# Mutating a nanobody against a bacterial HD domain protein

The starting design is a 114-residue nanobody that sits against several helices and loops of a bacterial HD domain-containing protein.

Target sequence: MTLERAIAIAAEAHAGQKDRAGAPYILHPIRLMIQMDSENAMMAAVLHDVVENSVWTLDDLRKEGFSNEVLNAVDSLTHRDKEGEDYWDYIQRTKSDPIAIKVKLADLEDNLNPDRLNEVTEKDEKRFDRYRKAQEMLL

Starting nanobody: QVQLQESGGGLVQAGGSLRLSCAASGSVSSIVAMGWYRQAPGKQREFVAISVRSDPDYAGSVKGRFTISRDNAKNTVYLQMNSLEPEDTAVYYCNVVLRFSDYWGQGTQVTVSA

The predicted pose of the binder on its target:
Amino acid sequence: MTLERAIAIAAEAHAGQKDRAGAPYILHPIRLMIQMDSENAMMAAVLHDVVENSVWTLDDLRKEGFSNEVLNAVDSLTHRDKEGEDYWDYIQRTKSDPIAIKVKLADLEDNLNPDRLNEVTEKDEKRFDRYRKAQEMLL
Amino acid sequence: QVQLQESGGGLVQAGGSLRLSCAASGSVSSIVAMGWYRQAPGKQREFVAISVRSDPDYAGSVKGRFTISRDNAKNTVYLQMNSLEPEDTAVYYCNVVLRFSDYWGQGTQVTVSA
């Protein structure tokens, strides 16, 4: 409902999670949030991985009182990997929501930042190629 | 800031066609995407079509009937709507996406009579 509540949920949901360089995972959604220029986009950015990477559900977020604008964006940003959704179909689905487009572009840019890695492996290079292709689909 | 001017809506009989346009002005040098959304009474706003640099994309319900196009020199997006059905009746909204912000038009009514 408030930006502060969205930040608190994201911090709780990502507690103890680390990125590939060992930094607290919560720093990633925070970096995305501070780039957005509306409260709804900020809330969607900070929450964007909460459903994908925690026990929180969209129904849980709805019960917290987040607007349909925020909930629709988070839904569009949540890859349905457990349901077998193809990554490219997921990227196409993000095009349907204007907040999702902005957040996903920021997400891809942050994930392509080499400073978030200790050592770049062959798997990292393949992941980066996928992210660059996803950028092209959204730009 | 970006200002949007929508036009082209109206009343048409089923099977007919309309062309919507949306011209963006103001700080338009950084537009990422331009698209169309619609909202029928009592329903949530739904995606119709979007023009990004690489490929357009469409909602399944309009694919093959609607065509989005974009004139980048004029910062204008168009929606050609063919084979209109009463179910296409809605307010159609233009949306323009920049890197960190997006803007909505005021909407234009499309009414398709049986």

Numbering runs sequentially along each chain and follows no antibody scheme. Every structure and outcome here is a computed prediction, not a laboratory measurement.

The nanobody's CDR2 lies along target Lys95 and the end of the target chain, Glu136 to Leu139. Its framework residues Tyr37, Phe47 and Trp104 cover target Ser96 and Pro98. CDR3 touches Pro98 and Ile101, forms salt bridges with Lys102 and Glu109, and reaches Gln35 and Asp37.

Each trial mutates the nanobody and is compared with the parent sequence, the best design up to that point.

## Val52→Ser

Does Val52→Ser compromise binding relative to the parent sequence?

Result: No, it is a predicted improvement. In CDR2, valine rests against target Leu138. Serine instead hydrogen bonds to the backbone of Leu139, and nanobody Ser54 gains contact with target Met137. A small hydroxyl seems to suit the exposed backbone at the chain's end. The mutation is carried forward.

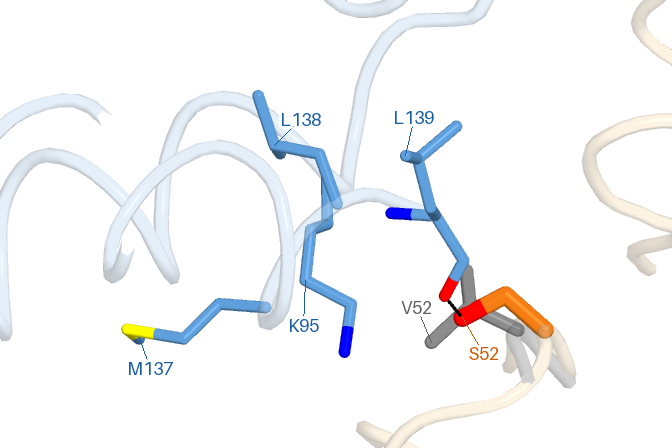
Val52→Ser near target Lys95 and Met137 to Leu139, with the old side chain gray, the new one orange and target residues blue. Only one of the repeated predictions is pictured each time, with dashes for its possible hydrogen bonds; some don't hold up in repeat predictions, and the text doesn't count them.

## Ser101→Arg

Is Ser101→Arg an upgrade for binding?

Result: No, it is a large predicted downgrade. This CDR3 serine only grazes target Asp37 and Lys102, yet the arginine variant has no reliable pose. Its bulk may not fit the loop. The parent sequence stays.

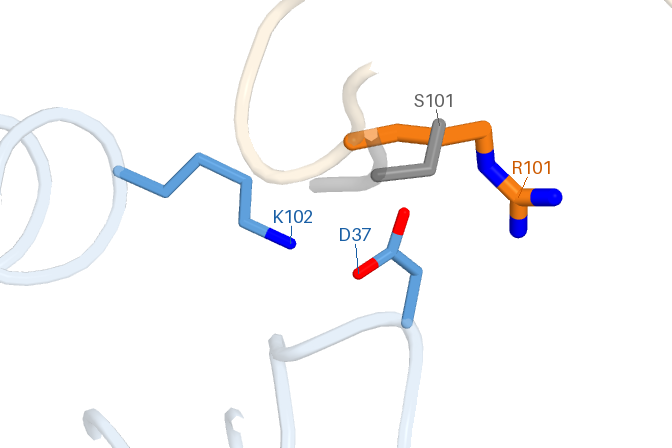
Ser101→Arg beside target Asp37 and Lys102.

## Ile50→Leu/Asp102→Glu

Does Ile50→Leu/Asp102→Glu affect how the nanobody binds?

Result: It seems to: modelled binding weakens. In CDR2, Leu50 keeps the contact with target Lys95 and adds Ile101, while nanobody Asp57 gains a salt bridge to Lys95. In CDR3, Glu102 still pairs with target Lys102 but leaves Pro98 and approaches the like-charged Asp37. Nanobody Val97 also loses touch with Lys102. The longer acid is a plausible culprit, though the pair cannot be separated. Neither is kept.

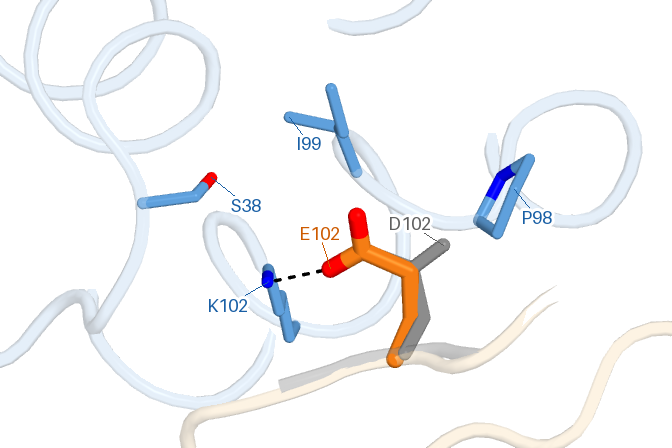
Asp102→Glu among target Ser38, Pro98, Ile99 and Lys102.

## Arg99→Ala

Is Arg99→Ala tolerated without loss of affinity?

Result: No, predicted affinity falls sharply. The CDR3 arginine forms a salt bridge with target Glu109. Alanine has neither the charge nor the reach for that, and no convincing complex emerges. Arg99 stays.

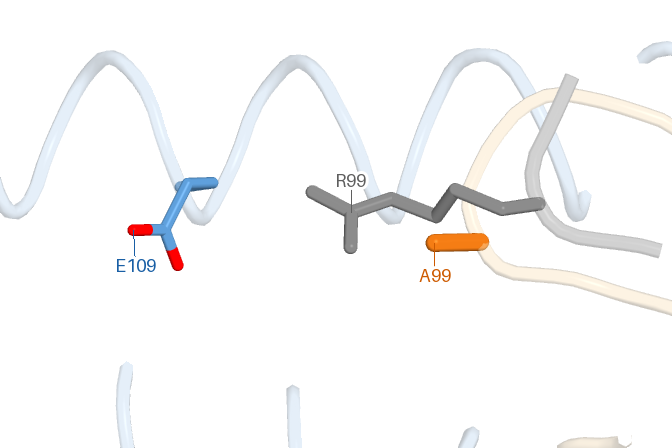
Arg99→Ala opposite target Glu109.

## Val97→Ile

Is binding diminished in the Val97→Ile variant?

Result: Yes, it is computed to be greatly diminished. This CDR3 valine nestles among target Pro98, Ile101 and Lys102. Isoleucine adds just one carbon, but the pose becomes uncertain, suggesting there is little spare room. Valine remains.

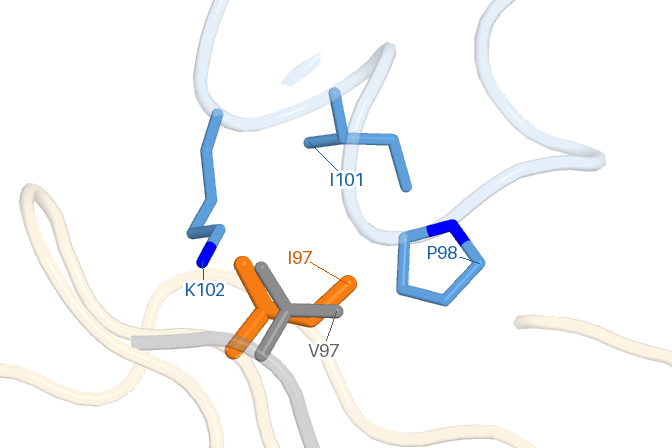
Val97→Ile against target Pro98, Ile101 and Lys102.

## Arg99→His

Does Arg99→His compromise binding?

Result: Yes, severely, according to the prediction. Histidine is shorter than arginine and mostly uncharged at neutral pH, making it a poor partner for target Glu109. As with alanine, there is no dependable pose, which points to the salt bridge as an anchor. The mutation is dropped.

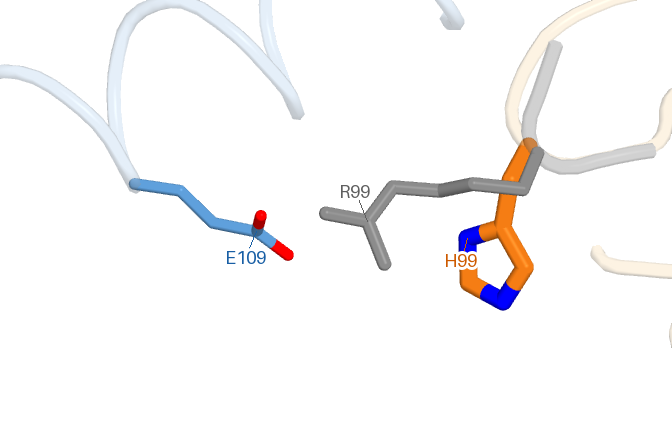
Arg99→His near target Glu109, with the variant laid onto the parent's pose.

## Ser101→Val/Asp102→Glu

Is Ser101→Val/Asp102→Glu an upgrade over the parent sequence?

Result: No, predicted binding is far worse. The mutations put a branched side chain beside target Asp37 and lengthen the acid that meets Pro98 and Lys102. The variant cannot be placed with confidence. Either change could be responsible, and both are discarded.

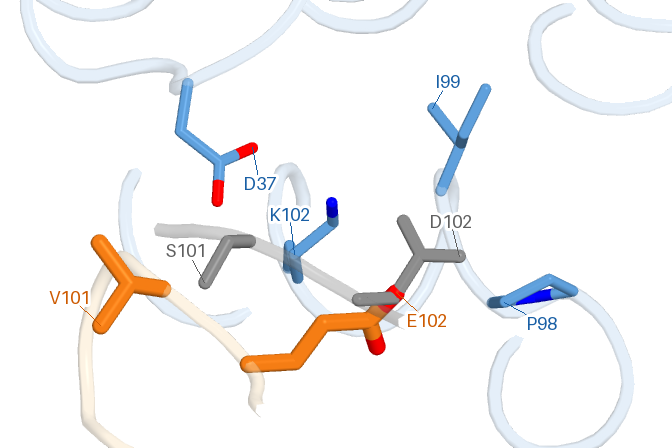
Ser101→Val/Asp102→Glu with target Asp37, Pro98, Ile99 and Lys102.

## Val97→Tyr

Does Val97→Tyr change how the nanobody binds?

Result: It appears to: modelled binding weakens greatly, with no trustworthy pose. A large aromatic ring replaces the compact group lying against target Pro98, Ile101 and Lys102. Together with isoleucine, this suggests a space sized for valine, which is retained.

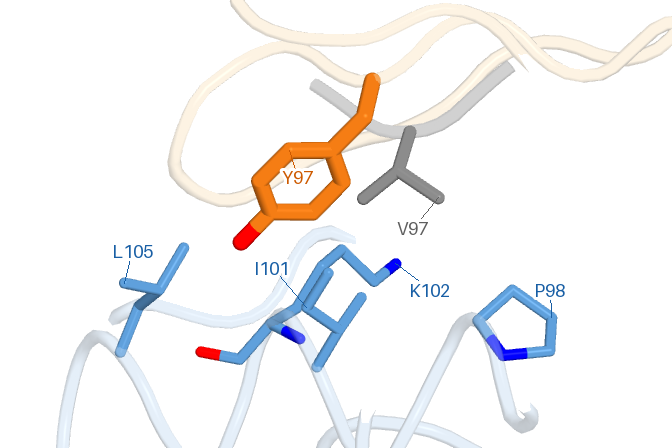
Val97→Tyr by target Pro98, Ile101, Lys102 and Leu105.

## Ser52→Asp/Ser54→Asn

Is Ser52→Asp/Ser54→Asn tolerated without loss of affinity?

Result: No, much of the expected affinity is lost. In the parent, these serines hydrogen bond to target Lys95 and the backbone of Met137 and Leu139. The variant has no credible pose. Aspartate may sit badly near backbone oxygens, or asparagine may disturb the loop. Both serines stay.

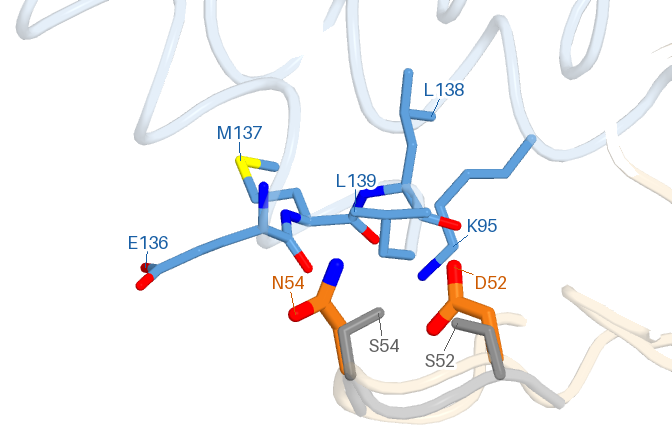
Ser52→Asp/Ser54→Asn laid onto the parent's pose, near target Lys95 and Glu136 to Leu139.

## Val32→Asn

Is binding diminished by Val32→Asn?

Result: Yes, the predicted drop is large. This CDR1 valine leans on target Leu139, and with asparagine the complex is no longer well defined. A polar amide is probably a poor match for that hydrophobic neighbour. The parent is unchanged.

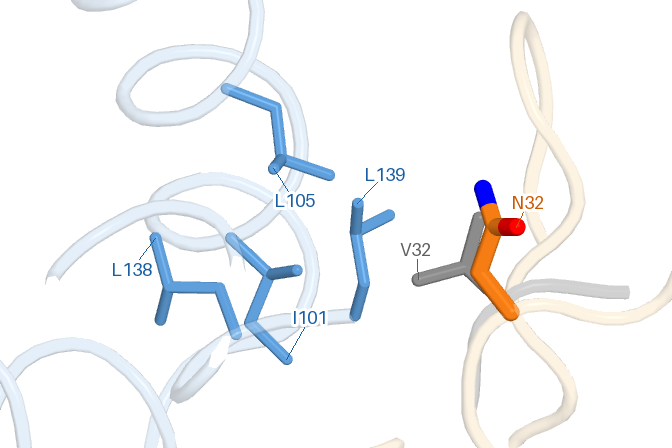
Val32→Asn laid onto the parent's pose, facing target Ile101, Leu105, Leu138 and Leu139.

## Ser101→Phe

Does Ser101→Phe compromise binding?

Result: Yes, heavily in the model, which finds no reliable pose. Every larger residue tried here, alone or paired, has fared badly. Serine's faint contacts with target Asp37 and Lys102 do not explain this, so its small size or its role in loop shape may be what matters. It stays.

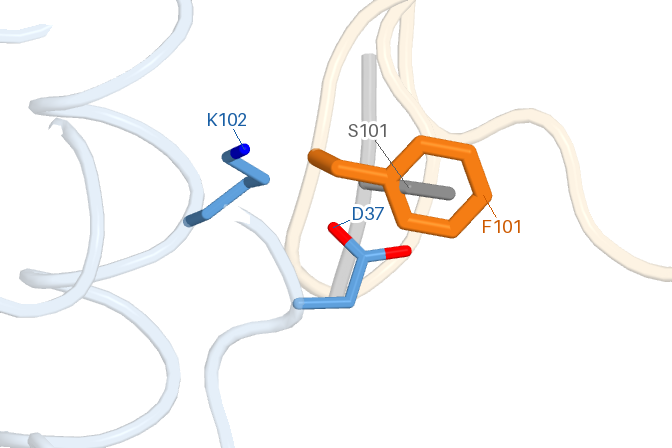
Ser101→Phe laid onto the parent's pose, beside target Asp37 and Lys102.

## Val32→Leu/Asp57→Glu

Is Val32→Leu/Asp57→Glu an upgrade for binding?

Result: No, it is a steep computed downgrade. Leucine enlarges the side chain touching target Leu139, while glutamate extends a CDR2 acid that only brushes Gln92 and Lys95. The pose becomes uncertain. Position 32 may need valine's shape as well as its hydrophobicity, but this pair cannot show that. Neither is adopted.

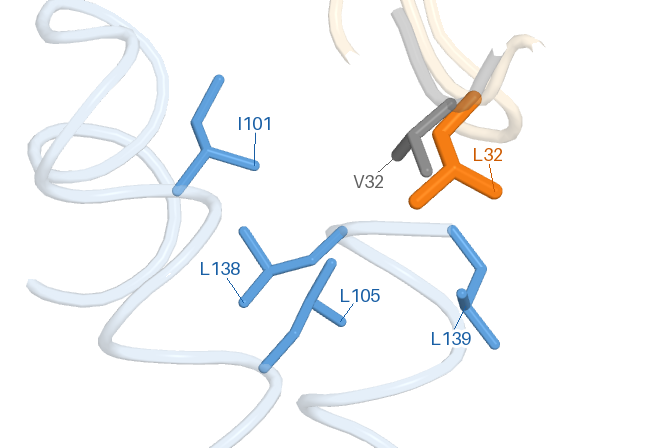
Val32→Leu near target Ile101, Leu105, Leu138 and Leu139.

## Asp57→Val

Does Asp57→Val affect binding?

Result: It seems to: predicted binding improves. Aspartate makes only glancing contact with target Gln92 and Lys95, whereas valine settles against Lys95. Lysine has a long hydrocarbon stem beneath its charge, and covering it may be worth more than a loosely placed acid. Val57 joins the parent sequence.

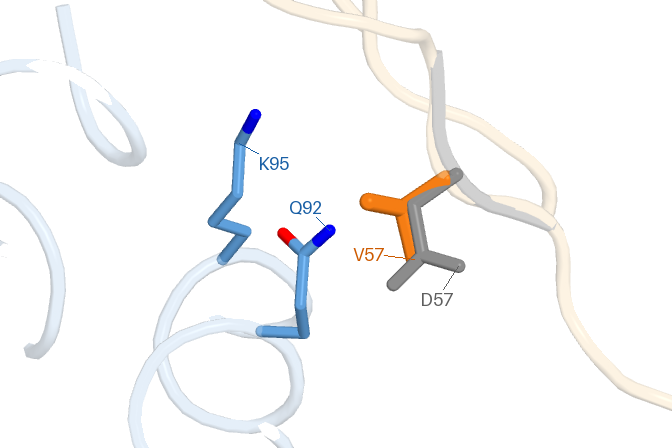
Asp57→Val beside target Gln92 and Lys95.

## Arg53→Gly

Is Arg53→Gly tolerated without loss of affinity?

Result: Yes, and modelled affinity even improves. Glycine gives up arginine's packing against target Leu139 but keeps the backbone hydrogen bond to it. Nanobody Ser52 now lies against Lys95, bonds to it through backbone, and switches its other hydrogen bond from Leu139 to Leu138. The earlier bonds from both CDR2 serines to Lys95 disappear. Glycine's flexibility may let the loop reseat. It is carried forward.

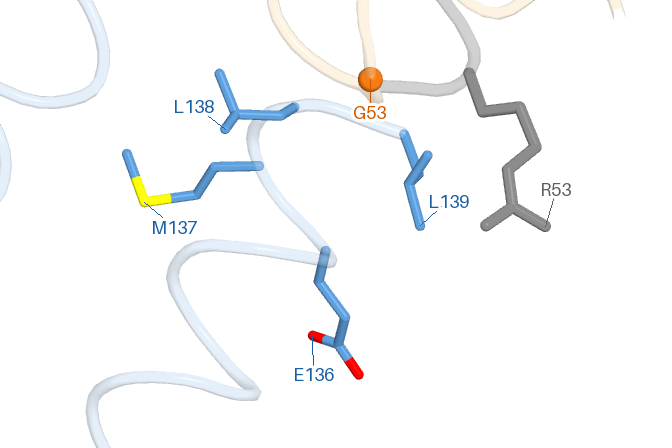
Arg53→Gly alongside target Glu136 to Leu139.

## Ile50→Asn/Ser52→Ile

Is binding diminished in the Ile50→Asn/Ser52→Ile variant?

Result: No, it is predicted to be enhanced. The two positions trade roles. Asn50 replaces packing against target Lys95 with a hydrogen bond to its backbone. Ile52 gives up serine's hydrogen bonds and fills the space among Lys95, Ile101 and Leu138. Nanobody Val32 loses contact with Leu139. The new arrangement seems to match both polar backbone and hydrophobic side chains, though neither mutation can take sole credit. Both are kept.

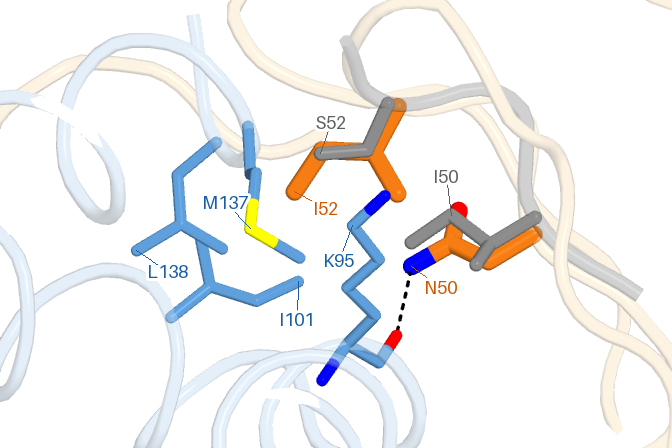
Ile50→Asn/Ser52→Ile among target Lys95, Ile101, Met137 and Leu138.

## Asn50→Ile/Ile52→Val

Does Asn50→Ile/Ile52→Val compromise binding?

Result: Yes, the predicted loss is large. Restoring these two starting residues removes the side-chain bond to target Lys95's backbone and shrinks the group against Ile101 and Leu138. No confident placement remains. The same pair has a defined pose in the starting design, so its effect may depend on the accompanying Gly53 and Val57. The parent stands.

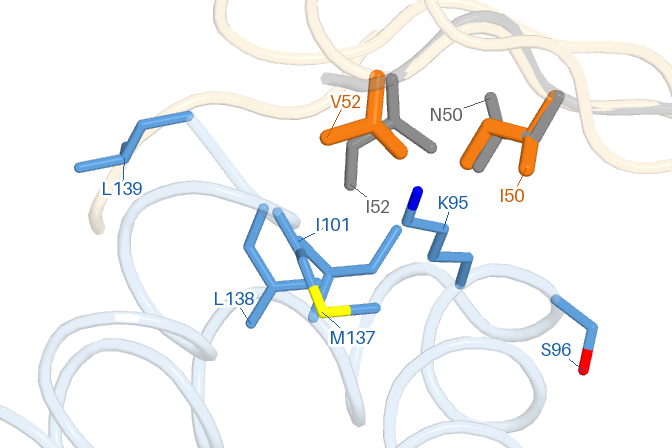
Asn50→Ile/Ile52→Val laid onto the parent's pose, near target Lys95, Ser96, Ile101 and Met137 to Leu139.

## Ile52→Leu/Ser54→Ala

Is Ile52→Leu/Ser54→Ala an upgrade over the parent sequence?

Result: No, it is a sideways move in predicted binding. Leucine touches the same target residues as isoleucine: Lys95, Ile101 and Leu138. Alanine, like serine, only skims Met137, so that hydroxyl appears dispensable by this stage. The parent is retained.

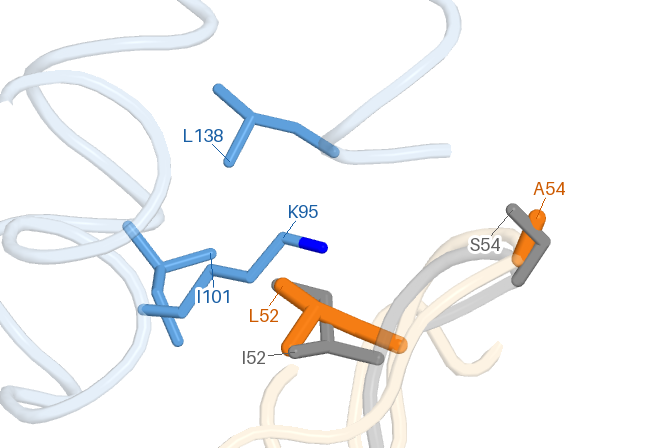
Ile52→Leu/Ser54→Ala with target Lys95, Ile101 and Leu138.

## The resulting design

The best design carries Ile50→Asn/Val52→Ile/Arg53→Gly/Asp57→Val, all in CDR2. Its predicted binding is far better than the start's, and its interface is modelled with confidence.

Final nanobody: QVQLQESGGGLVQAGGSLRLSCAASGSVSSIVAMGWYRQAPGKQREFVANSIGSDPVYAGSVKGRFTISRDNAKNTVYLQMNSLEPEDTAVYYCNVVLRFSDYWGQGTQVTVSA

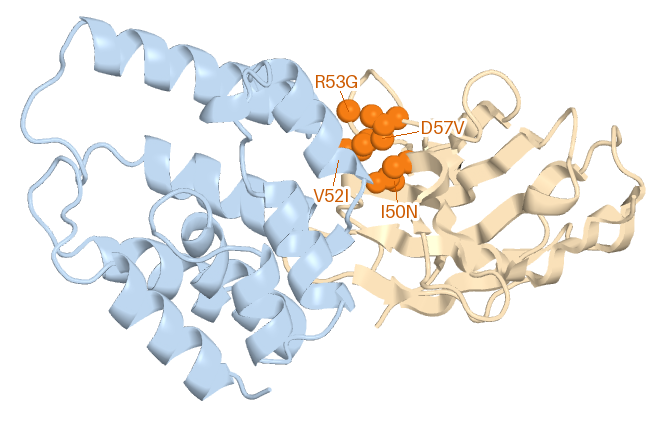
The final complex, with the target pale blue, the nanobody pale orange and side chains that differ from the start as orange spheres.

## What this target wants from a binder

The predictions favor an interface centred on target Lys95 to Lys102. Framework Tyr37, Phe47 and Trp104 cover Ser96 and Pro98, although none was varied. CDR3 does best with compact Val97 against Pro98, Ile101 and Lys102, long, positive Arg99 reaching Glu109, small Ser101, and Asp102 pairing with Lys102. In CDR1, the preference is for Val32, which ends up against Leu105.

In CDR2, the models favor Asn50 bonding to the backbone of target Lys95, together with isoleucine or leucine at 52 filling the patch by Ile101 and Leu138. They also prefer glycine at 53 and valine at 57, the latter resting on Lys95.

They argue against extra bulk at 97 or 101, removing the charge at 99, and a polar amide at 32. Glutamate at 102 and the Asp52/Asn54 combination also look unfavorable, though these were tried only as paired mutations.